The target is a DUF4259 domain-containing protein from Actinomycetes.

Target sequence: MGAWGSGPFENDGAGDLIASIGHGDFTFESAEWAFEDDYLEVDGGQIAVALLELVLIVRADRKRDPAVEELALDAFADALTSERLTWLIEMVERTIASTDSELFELWDEQGPEELAAWRIPVVDGLEDLRVLSV

Starting nanobody, numbered sequentially along the chain: QVQLVESGGGLVQAGGSLRLSCAASGRTDGVKAIGWFRQAPGKERDIVAAIKLSRGTTYYADSVKGRFTISRDNAKNTVYLQMNSLKPEDTAVYYCNALNSGLFDVRAIDSWGQGTQVTVSS

Folding the sequences together gives this model.
């Protein structure tokens, strides 16, 4: 699955997102096509979880992960709207669902401890995101 | 290394149609999608359409939705862009390129082909 840990930035999808933001090329429209299919492929799920963490960093005083310490997030933060936060909530919900999420399936194949280690922090972050979207 | 060659451009009257081809050769493992991009004079290169090689999921820029169709022929290793109801605003050099993620990071693409010119006269 192109991952070396269960953290939000310990995977190839997050790496692609970080590079896109760093180049100044990221738009929410560019991310939305990853979610057009009813079946969410692993890189889409990784992007959703990484986006969640970035939102929490810019809006909820989440400590910056070393992976994004040098990343300029002003333009990203300026692009956040209620509609985009609602969209992200839905995409994270799809990512952590037991059906139609390749990322969930791959963690589930590792066993219940590995699945929980990945999923519980994402559920906690999702609850924080829901508070921000009100 | 994948090599991509664009063809099929030309001069066409407004309301007309063209079909562009993107022929792929070389190593294609690791390529997740093929995208069509365009660059009008004095403008940045922008995404037009993309197709995932795994499931065939498509994307279209708002300016071309309903008029352009991206498709592929796996037997020929070729991706097509059918452009209908062309407008003068569609005049540009059109490029295809490989996409390695679900994001359209144009600046991460460090090489481009010659492209194919599309000119739409009014």
């Amino acid at each position: 699955m192109g991952a070396w840990g269960s953290g939000p930035f310990e995977n190839d999808g997050a790496g692609d997102l970080i590079a896109s933001i760093g180049h100044g090329d990221f738009t929410f429209e560019s991310a939305e096509w990853a979610f057009e299919d009813d079946y969410l492929e692993v890189d889409g799920g990784q992007i959703a979880v990484a986006l969640l963490e970035l939102v929490l960093i810019v809006r909820a005083d989440r400590k910056r992960d070393p992976a994004v310490e040098e990343l300029a997030l002003d333009a990203f933060a300026d692009a956040l709207t209620s509609e985009r936060l609602t969209w992200l909530i839905e995409m994270v919900e799809r990512t952590i669902a037991s059906t139609d999420s390749e990322l969930f399936e791959l963690w589930d194949e590792q066993g219940p401890e590995e699945l929980a280690a990945w999923r519980i922090p994402v559920v906690d972050g999702l609850e924080d995101l829901r508070v921000l979207s009100v | 290394q994948v090599q991509l060659v664009e063809s099929g451009g030309g001069l066409v009257q407004a309301g007309g149609s063209l079909r562009l081809s993107c022929a792929a050769s070389g190593r294609t493992d690791g390529v997740k999608a093929i995208g069509w991009f365009r660059q009008a004079p004095g403008k940045e290169r922008d995404i037009v359409a993309a197709i995932k090689l795994s499931r065939g999921t498509t994307y279209y820029a708002d300016s071309v939705k309903g008029r352009f169709t991206i498709s592929r022929d796996n037997a020929k290793n070729t991706v097509y862009l059918q452009m209908n109801s062309l407008k003068p605003e569609d005049t540009a050099v059109y490029y295809c390129n490989a996409l390695n993620s679900g994001l359209f990071d144009v600046r991460a693409i460090d090489s481009w082909g010659q492209g194919t010119q599309v000119t739409v006269s009014s």

Every structure and every change in binding below is a prediction, not a measurement.

## Mutant 1: A33M

The binder is altered by A33M, at a CDR1 alanine that rests against the target's W33. Its predicted grip stays about as it was, and the starting design remains the parent, the best design so far. Methionine meets the same tryptophan, so the extra length seems to add little.

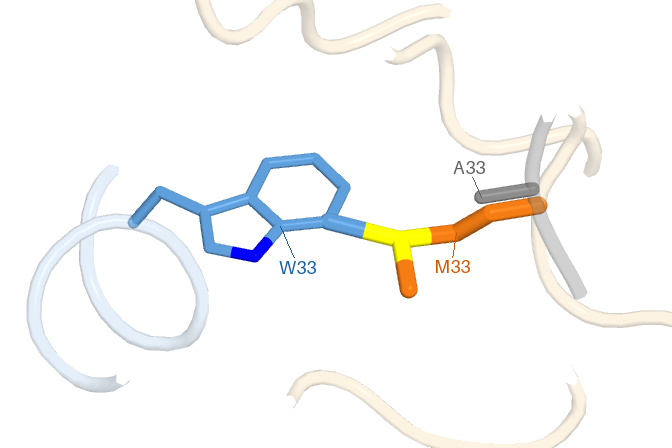
A33M beside target W33, with the old side chain in gray, the new one in orange and the target in blue. These views use one predicted model apiece and draw its polar contacts as dashes; the description keeps to bonds found in a majority of the models.

## Mutant 2: K52I+Y59W+V106H

In CDR2, K52 and Y59 lie against target W33, while V106 in CDR3 has no steady partner. Against the parent, K52I+Y59W+V106H loses heavily on predicted affinity. The mutant cannot be placed reliably on the target. Disturbed packing around W33 is a plausible cause, but no single replacement can be blamed.

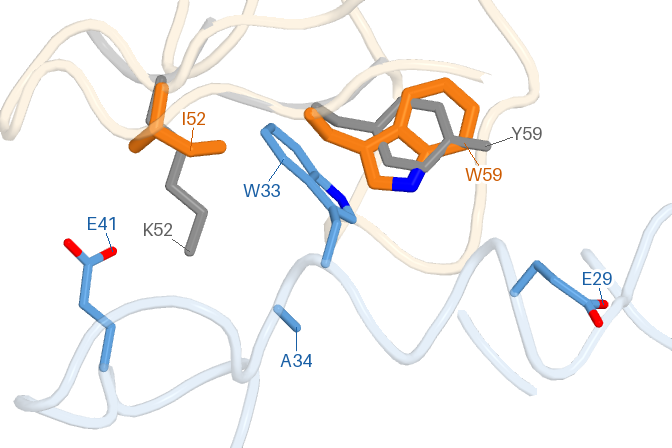
K52I and Y59W laid onto the parent's pose, near target E29, W33, A34 and E41.

## Mutant 3: R55Y

R55 in CDR2 forms a salt bridge with target D37 and touches Y39 and E41. Under R55Y, the interface is expected to become neither stronger nor weaker, so the parent stays. Tyrosine lies against target D37 and Y39, while binder K32 and K52 gain salt bridges to E41 and D37, respectively. These lysines may make up for the missing arginine.

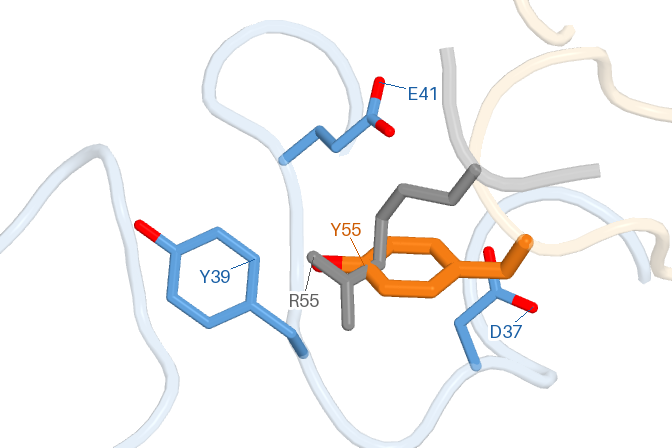
R55Y with target D37, Y39 and E41.

## Mutant 4: R55W

R55W puts tryptophan where arginine meets target D37, Y39 and E41. This mutant is predicted to bind more weakly than the parent. No dependable pose emerges, so one can only guess that the double ring is too bulky to repay the loss of the salt bridge.

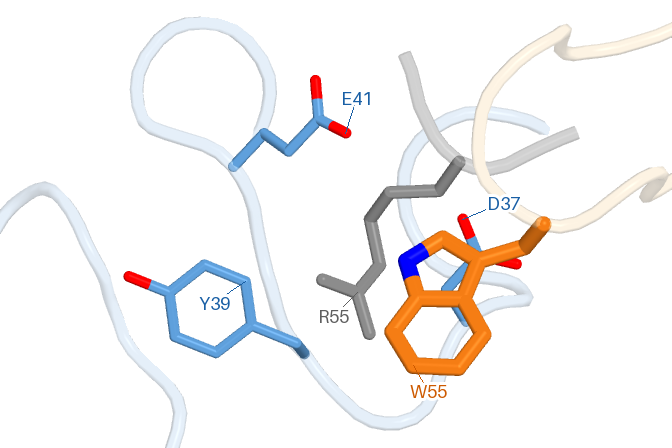
R55W beside target D37, Y39 and E41.

## Mutant 5: G102R

G102 in CDR3 makes a backbone hydrogen bond to target W33. Should G102R be adopted, the target is expected to be held about equally tightly, so glycine stays.

Arginine forms salt bridges with target E41 and D43, touches I47 and hydrogen-bonds to the backbone of A34. Meanwhile, binder S54 loses its hydrogen bond to E41, and R55 its salt bridge to D37. The gains and losses may simply cancel.

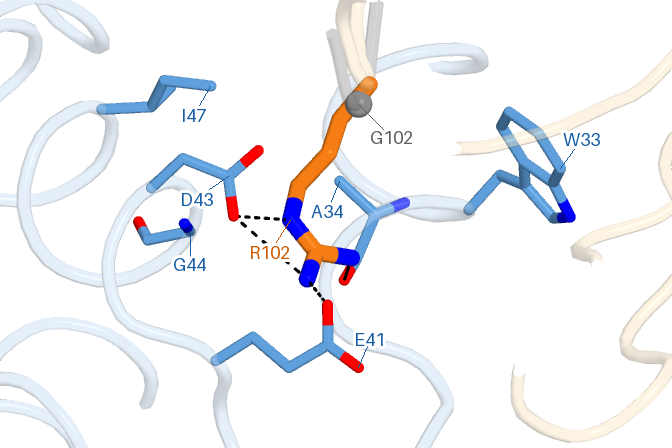
G102R among target W33, A34, E41, D43, G44 and I47.

## Mutant 6: L103Q

L103 in CDR3 nestles among target D16, L17, A31 and I47. The L103Q mutant is a weaker predicted binder than the parent, and its position on the target is uncertain. The site is largely hydrophobic, so glutamine's amide would probably give up water without finding good hydrogen-bond partners.

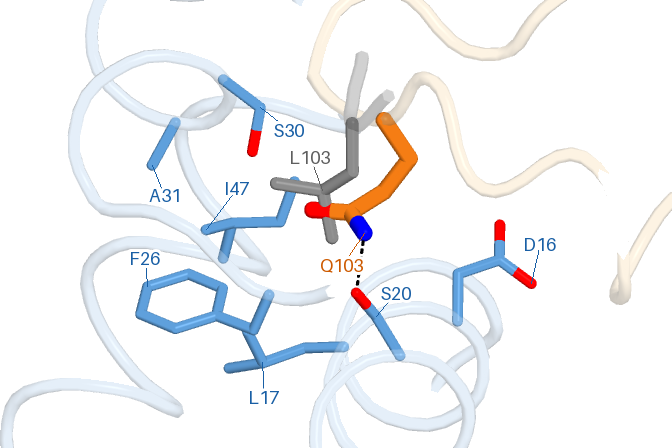
L103Q among target D16, L17, S20, F26, S30, A31 and I47.

## Mutant 7: R55I

The binder is altered by R55I, removing the arginine that pairs with target D37 and leans on Y39 and E41. Its predicted grip is thereby loosened. There is no trustworthy pose to inspect, but a short, branched side chain may be unable to replace either arginine's charge or its reach.

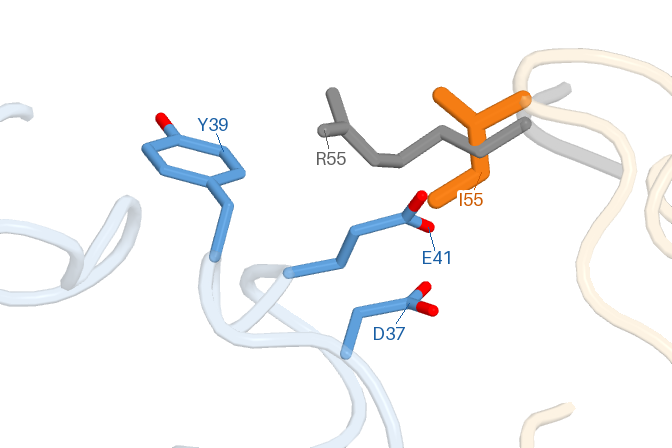
R55I near target D37, Y39 and E41.

## Mutant 8: A108G

A108 in CDR3 only grazes target H23 and D25. Against the parent, A108G wins on predicted affinity and is carried forward.

Glycine makes just as little contact, but other binder residues adjust. T58 gains a backbone hydrogen bond to target W33 as G102 loses its own, L103 reaches target S30, and D105 shifts its packing from target D25 to H23. A more flexible backbone may let the loop settle better.

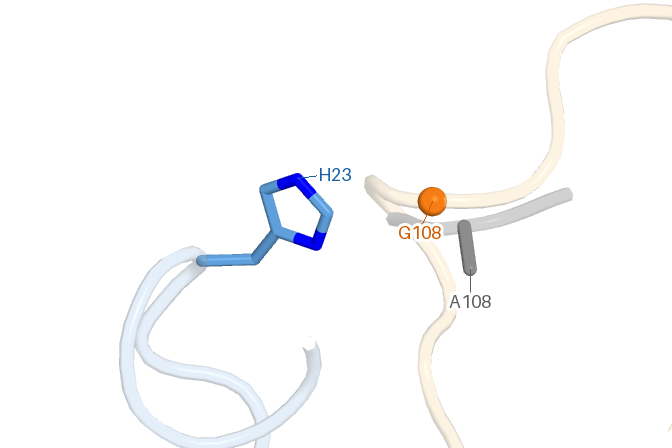
A108G beside target H23.

## Mutant 9: R55F

In the new parent, binder R55 rests on target Y39. Under R55F, the modelled interface becomes neither stronger nor weaker, and the parent is unchanged. Phenylalanine touches target D37 instead, and binder L103 loses contact with S30. The ring appears to trade one contact for another of similar worth.

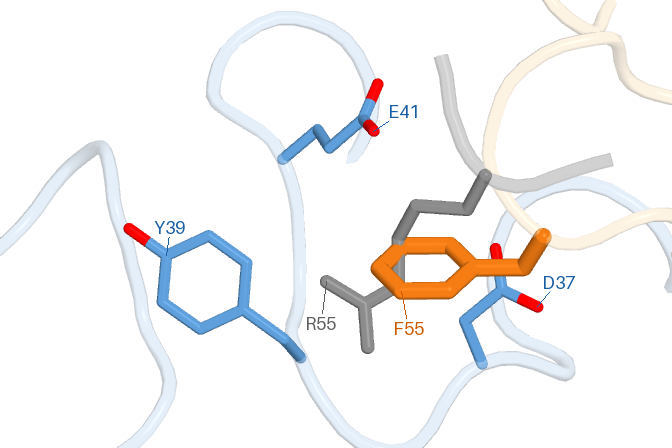
R55F with target D37, Y39 and E41.

## Mutant 10: S54I+S101D+V106L

S54 in CDR2 hydrogen-bonds to target E41. In CDR3, S101 touches target D16 and V106 makes a backbone hydrogen bond to D25. With S54I+S101D+V106L, the nanobody is predicted to bind far more weakly than the parent.

It finds no convincing pose. Isoleucine lacks the hydroxyl that bonds to E41, and aspartate would put a negative charge beside D16. Either could hurt, but their effects cannot be separated from that of V106L.

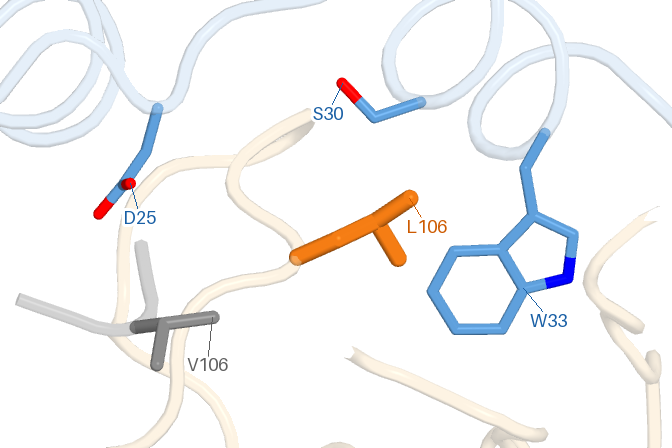
V106L laid onto the parent's pose, near target D25, S30 and W33.

## Mutant 11: F104Y

F104 in CDR3 sits against target S30 and W33. Should F104Y be adopted, the target is expected to be held more weakly. Tyrosine touches target E29 and S30 but leaves W33, perhaps to accommodate its hydroxyl. Binder N100 and S101 gain hydrogen bonds to the target's acidic residues, apparently too little to compensate.

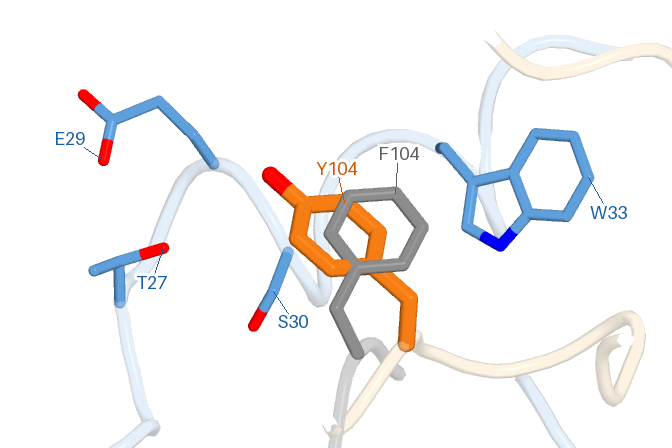
F104Y with target T27, E29, S30 and W33.

## Mutant 12: G102F

Binder G102 now only brushes target S30, W33 and D43. The G102F mutant is a stronger predicted binder than the parent and takes its place. The ring presses against target W33, A34 and E41, probably filling space that glycine leaves empty. Unlike arginine in the earlier parent, it adds contacts without costing any elsewhere.

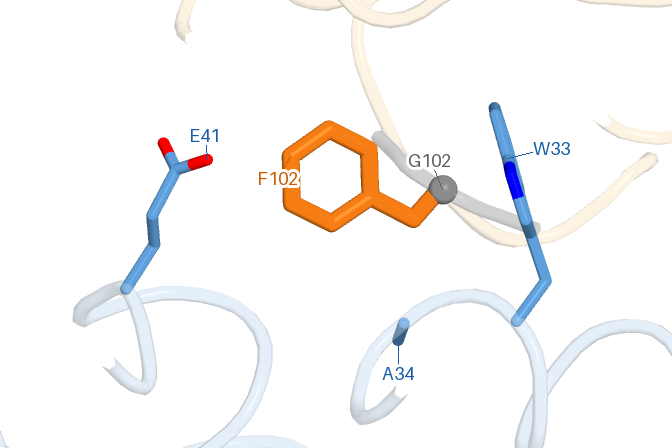
G102F beside target W33, A34 and E41.

## Mutant 13: N100S+F104W+G108T

The binder is altered by N100S+F104W+G108T, all in CDR3. In the parent, F104 lies on target S30 and W33, while N100 skims D16 and G108 skims H23 and D25. The predicted grip is loosened.

Tryptophan keeps the old ring's partners and adds target E29, T108 touches H23, and S100 has no steady contact. Binder V106 and R107 lose their backbone hydrogen bonds to target D25. That may explain the decline, though the replacement responsible is unknown.

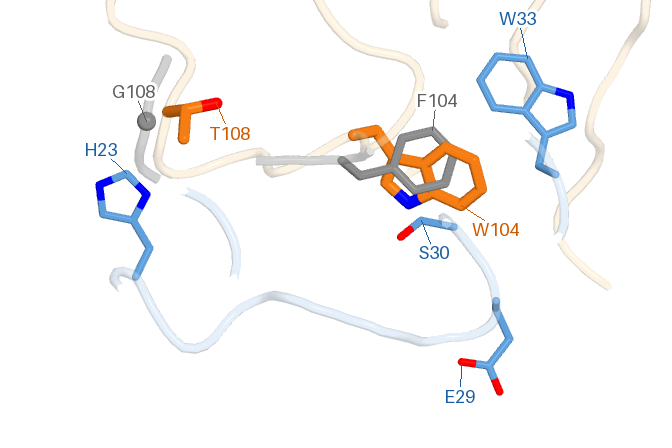
F104W and G108T with target H23, E29, S30 and W33.

## Mutant 14: T58S+L103V+R107T

T58 in CDR2 makes a backbone hydrogen bond to target W33. In CDR3, L103 touches target D16, L17, S20, F26, S30, A31 and I47, while R107 bonds to the backbone of H23 and forms a salt bridge with D25. Against the parent, T58S+L103V+R107T wins on predicted affinity, and all three replacements are kept.

S58 hardly reaches the target, V103 touches just L17 and I47, and T107 swaps the salt bridge for a hydrogen bond to D25. These sparser contacts do not explain the gain, and this mutant alone cannot assign credit.

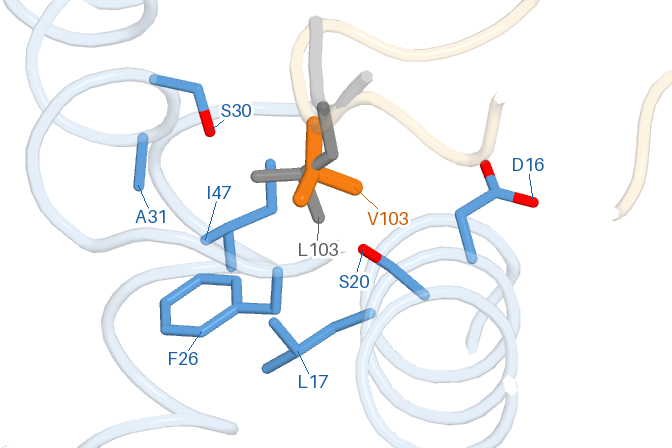
L103V among target D16, L17, S20, F26, S30, A31 and I47.

## Mutant 15: V103L

V103L restores leucine where the binder's valine meets target L17 and I47. Under this replacement, the interface is expected to become weaker, so valine stays.

Leucine additionally reaches target D16, F26 and A31, but touching more is not the same as fitting better. Valine may sit here with less strain, and it likely contributes to the previous gain.

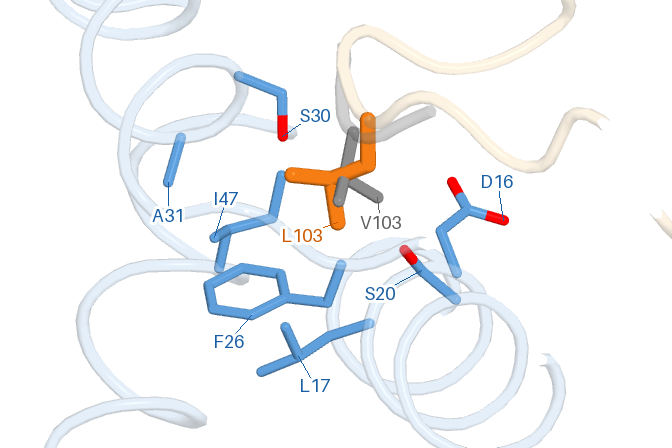
V103L among target D16, L17, S20, F26, S30, A31 and I47.

## Mutant 16: T107R

T107R restores arginine where the binder's threonine touches target H23 and hydrogen-bonds to D25. This mutant is predicted to bind about as strongly as the parent, which keeps threonine.

Arginine regains the salt bridge with target D25 and bonds to the backbone of H23 and G24. Both residues make a backbone hydrogen bond to D25, which may matter more than side-chain charge.

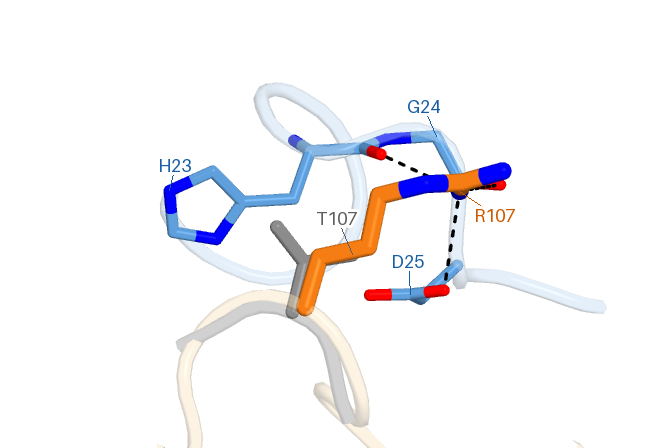
T107R with target H23, G24 and D25.

## Mutant 17: A50F+R55L+T57V

In CDR2, A50 touches target W33, R55 lies on D37 and Y39, and T57 hydrogen-bonds to D37 and, through the backbone, to W33. Should A50F+R55L+T57V be adopted, the target is expected to be held far more weakly.

F50 still meets target W33, but L55 keeps only D37, and V57 touches E36 without threonine's hydrogen bonds. Lost polar contacts and crowding at W33 are both plausible causes, and neither is isolated.

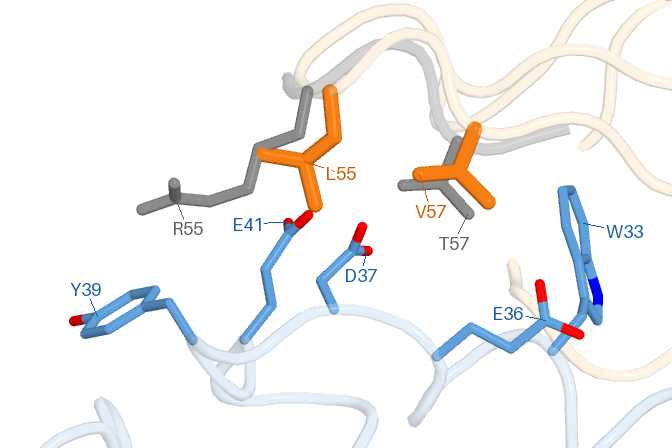
T57V and R55L with target W33, E36, D37, Y39 and E41.

## Mutant 18: R55F

Binder R55 rests on target D37 and Y39 in the current parent. The R55F mutant is a stronger predicted binder than that parent and is adopted.

The ring spans target D37, Y39 and E41, and binder F102 gains a backbone hydrogen bond to W33 as T57 loses its own. The same replacement ties in mutant 9, so its value seems to depend on context. F102, which also touches E41, may help, though other positions have changed too.

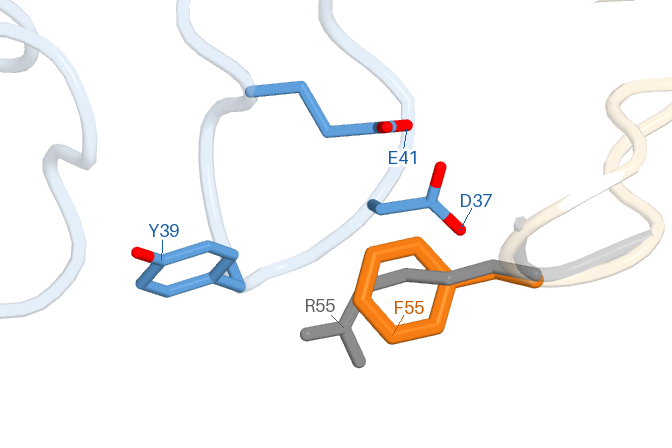
R55F beside target D37, Y39 and E41.

## What this target wants

The best design overall is mutant 18, which carries R55F+T58S+G102F+L103V+R107T+A108G. It is predicted to bind far better than the start, with a confidently modelled interface.

Final sequence: QVQLVESGGGLVQAGGSLRLSCAASGRTDGVKAIGWFRQAPGKERDIVAAIKLSFGTSYYADSVKGRFTISRDNAKNTVYLQMNSLKPEDTAVYYCNALNSFVFDVTGIDSWGQGTQVTVSS

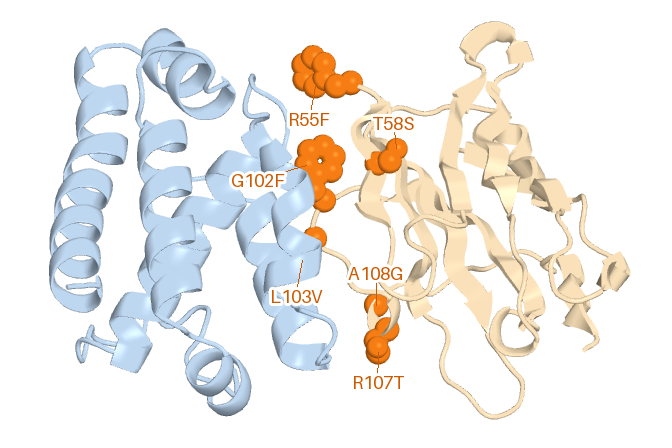
The whole final complex, with the target in pale blue, the binder in pale orange and side chains that differ from the start as orange spheres.

The predictions favor a binder that surrounds target W33, here using A33, A50, K52, Y59, F102 and F104. Phenylalanine is preferred to glycine at binder position 102 and to tyrosine at 104. At 103, facing target L17 and I47, they favor a compact hydrophobic residue, with valine ahead of leucine and leucine ahead of glutamine. Glycine is favored over alanine at 108, possibly for flexibility.

Around this core, the favored design meets the target's acids with polar groups: binder K32 pairs with target D43, K52 and T57 with D37, S54 with E41, and S101 with D16. Binder positions 106 and 107 make backbone hydrogen bonds to target D25, and D105 bonds to H23. Extra arginine salt bridges from 102 or 107 bring no predicted gain. At 55, phenylalanine is favored once the other replacements are in place.

The predictions argue against tryptophan or isoleucine at 55, at least in the starting design, and against glutamine at 103. The largest predicted losses all come from combined replacements that include CDR2 contact residues, so those positions are best changed one at a time.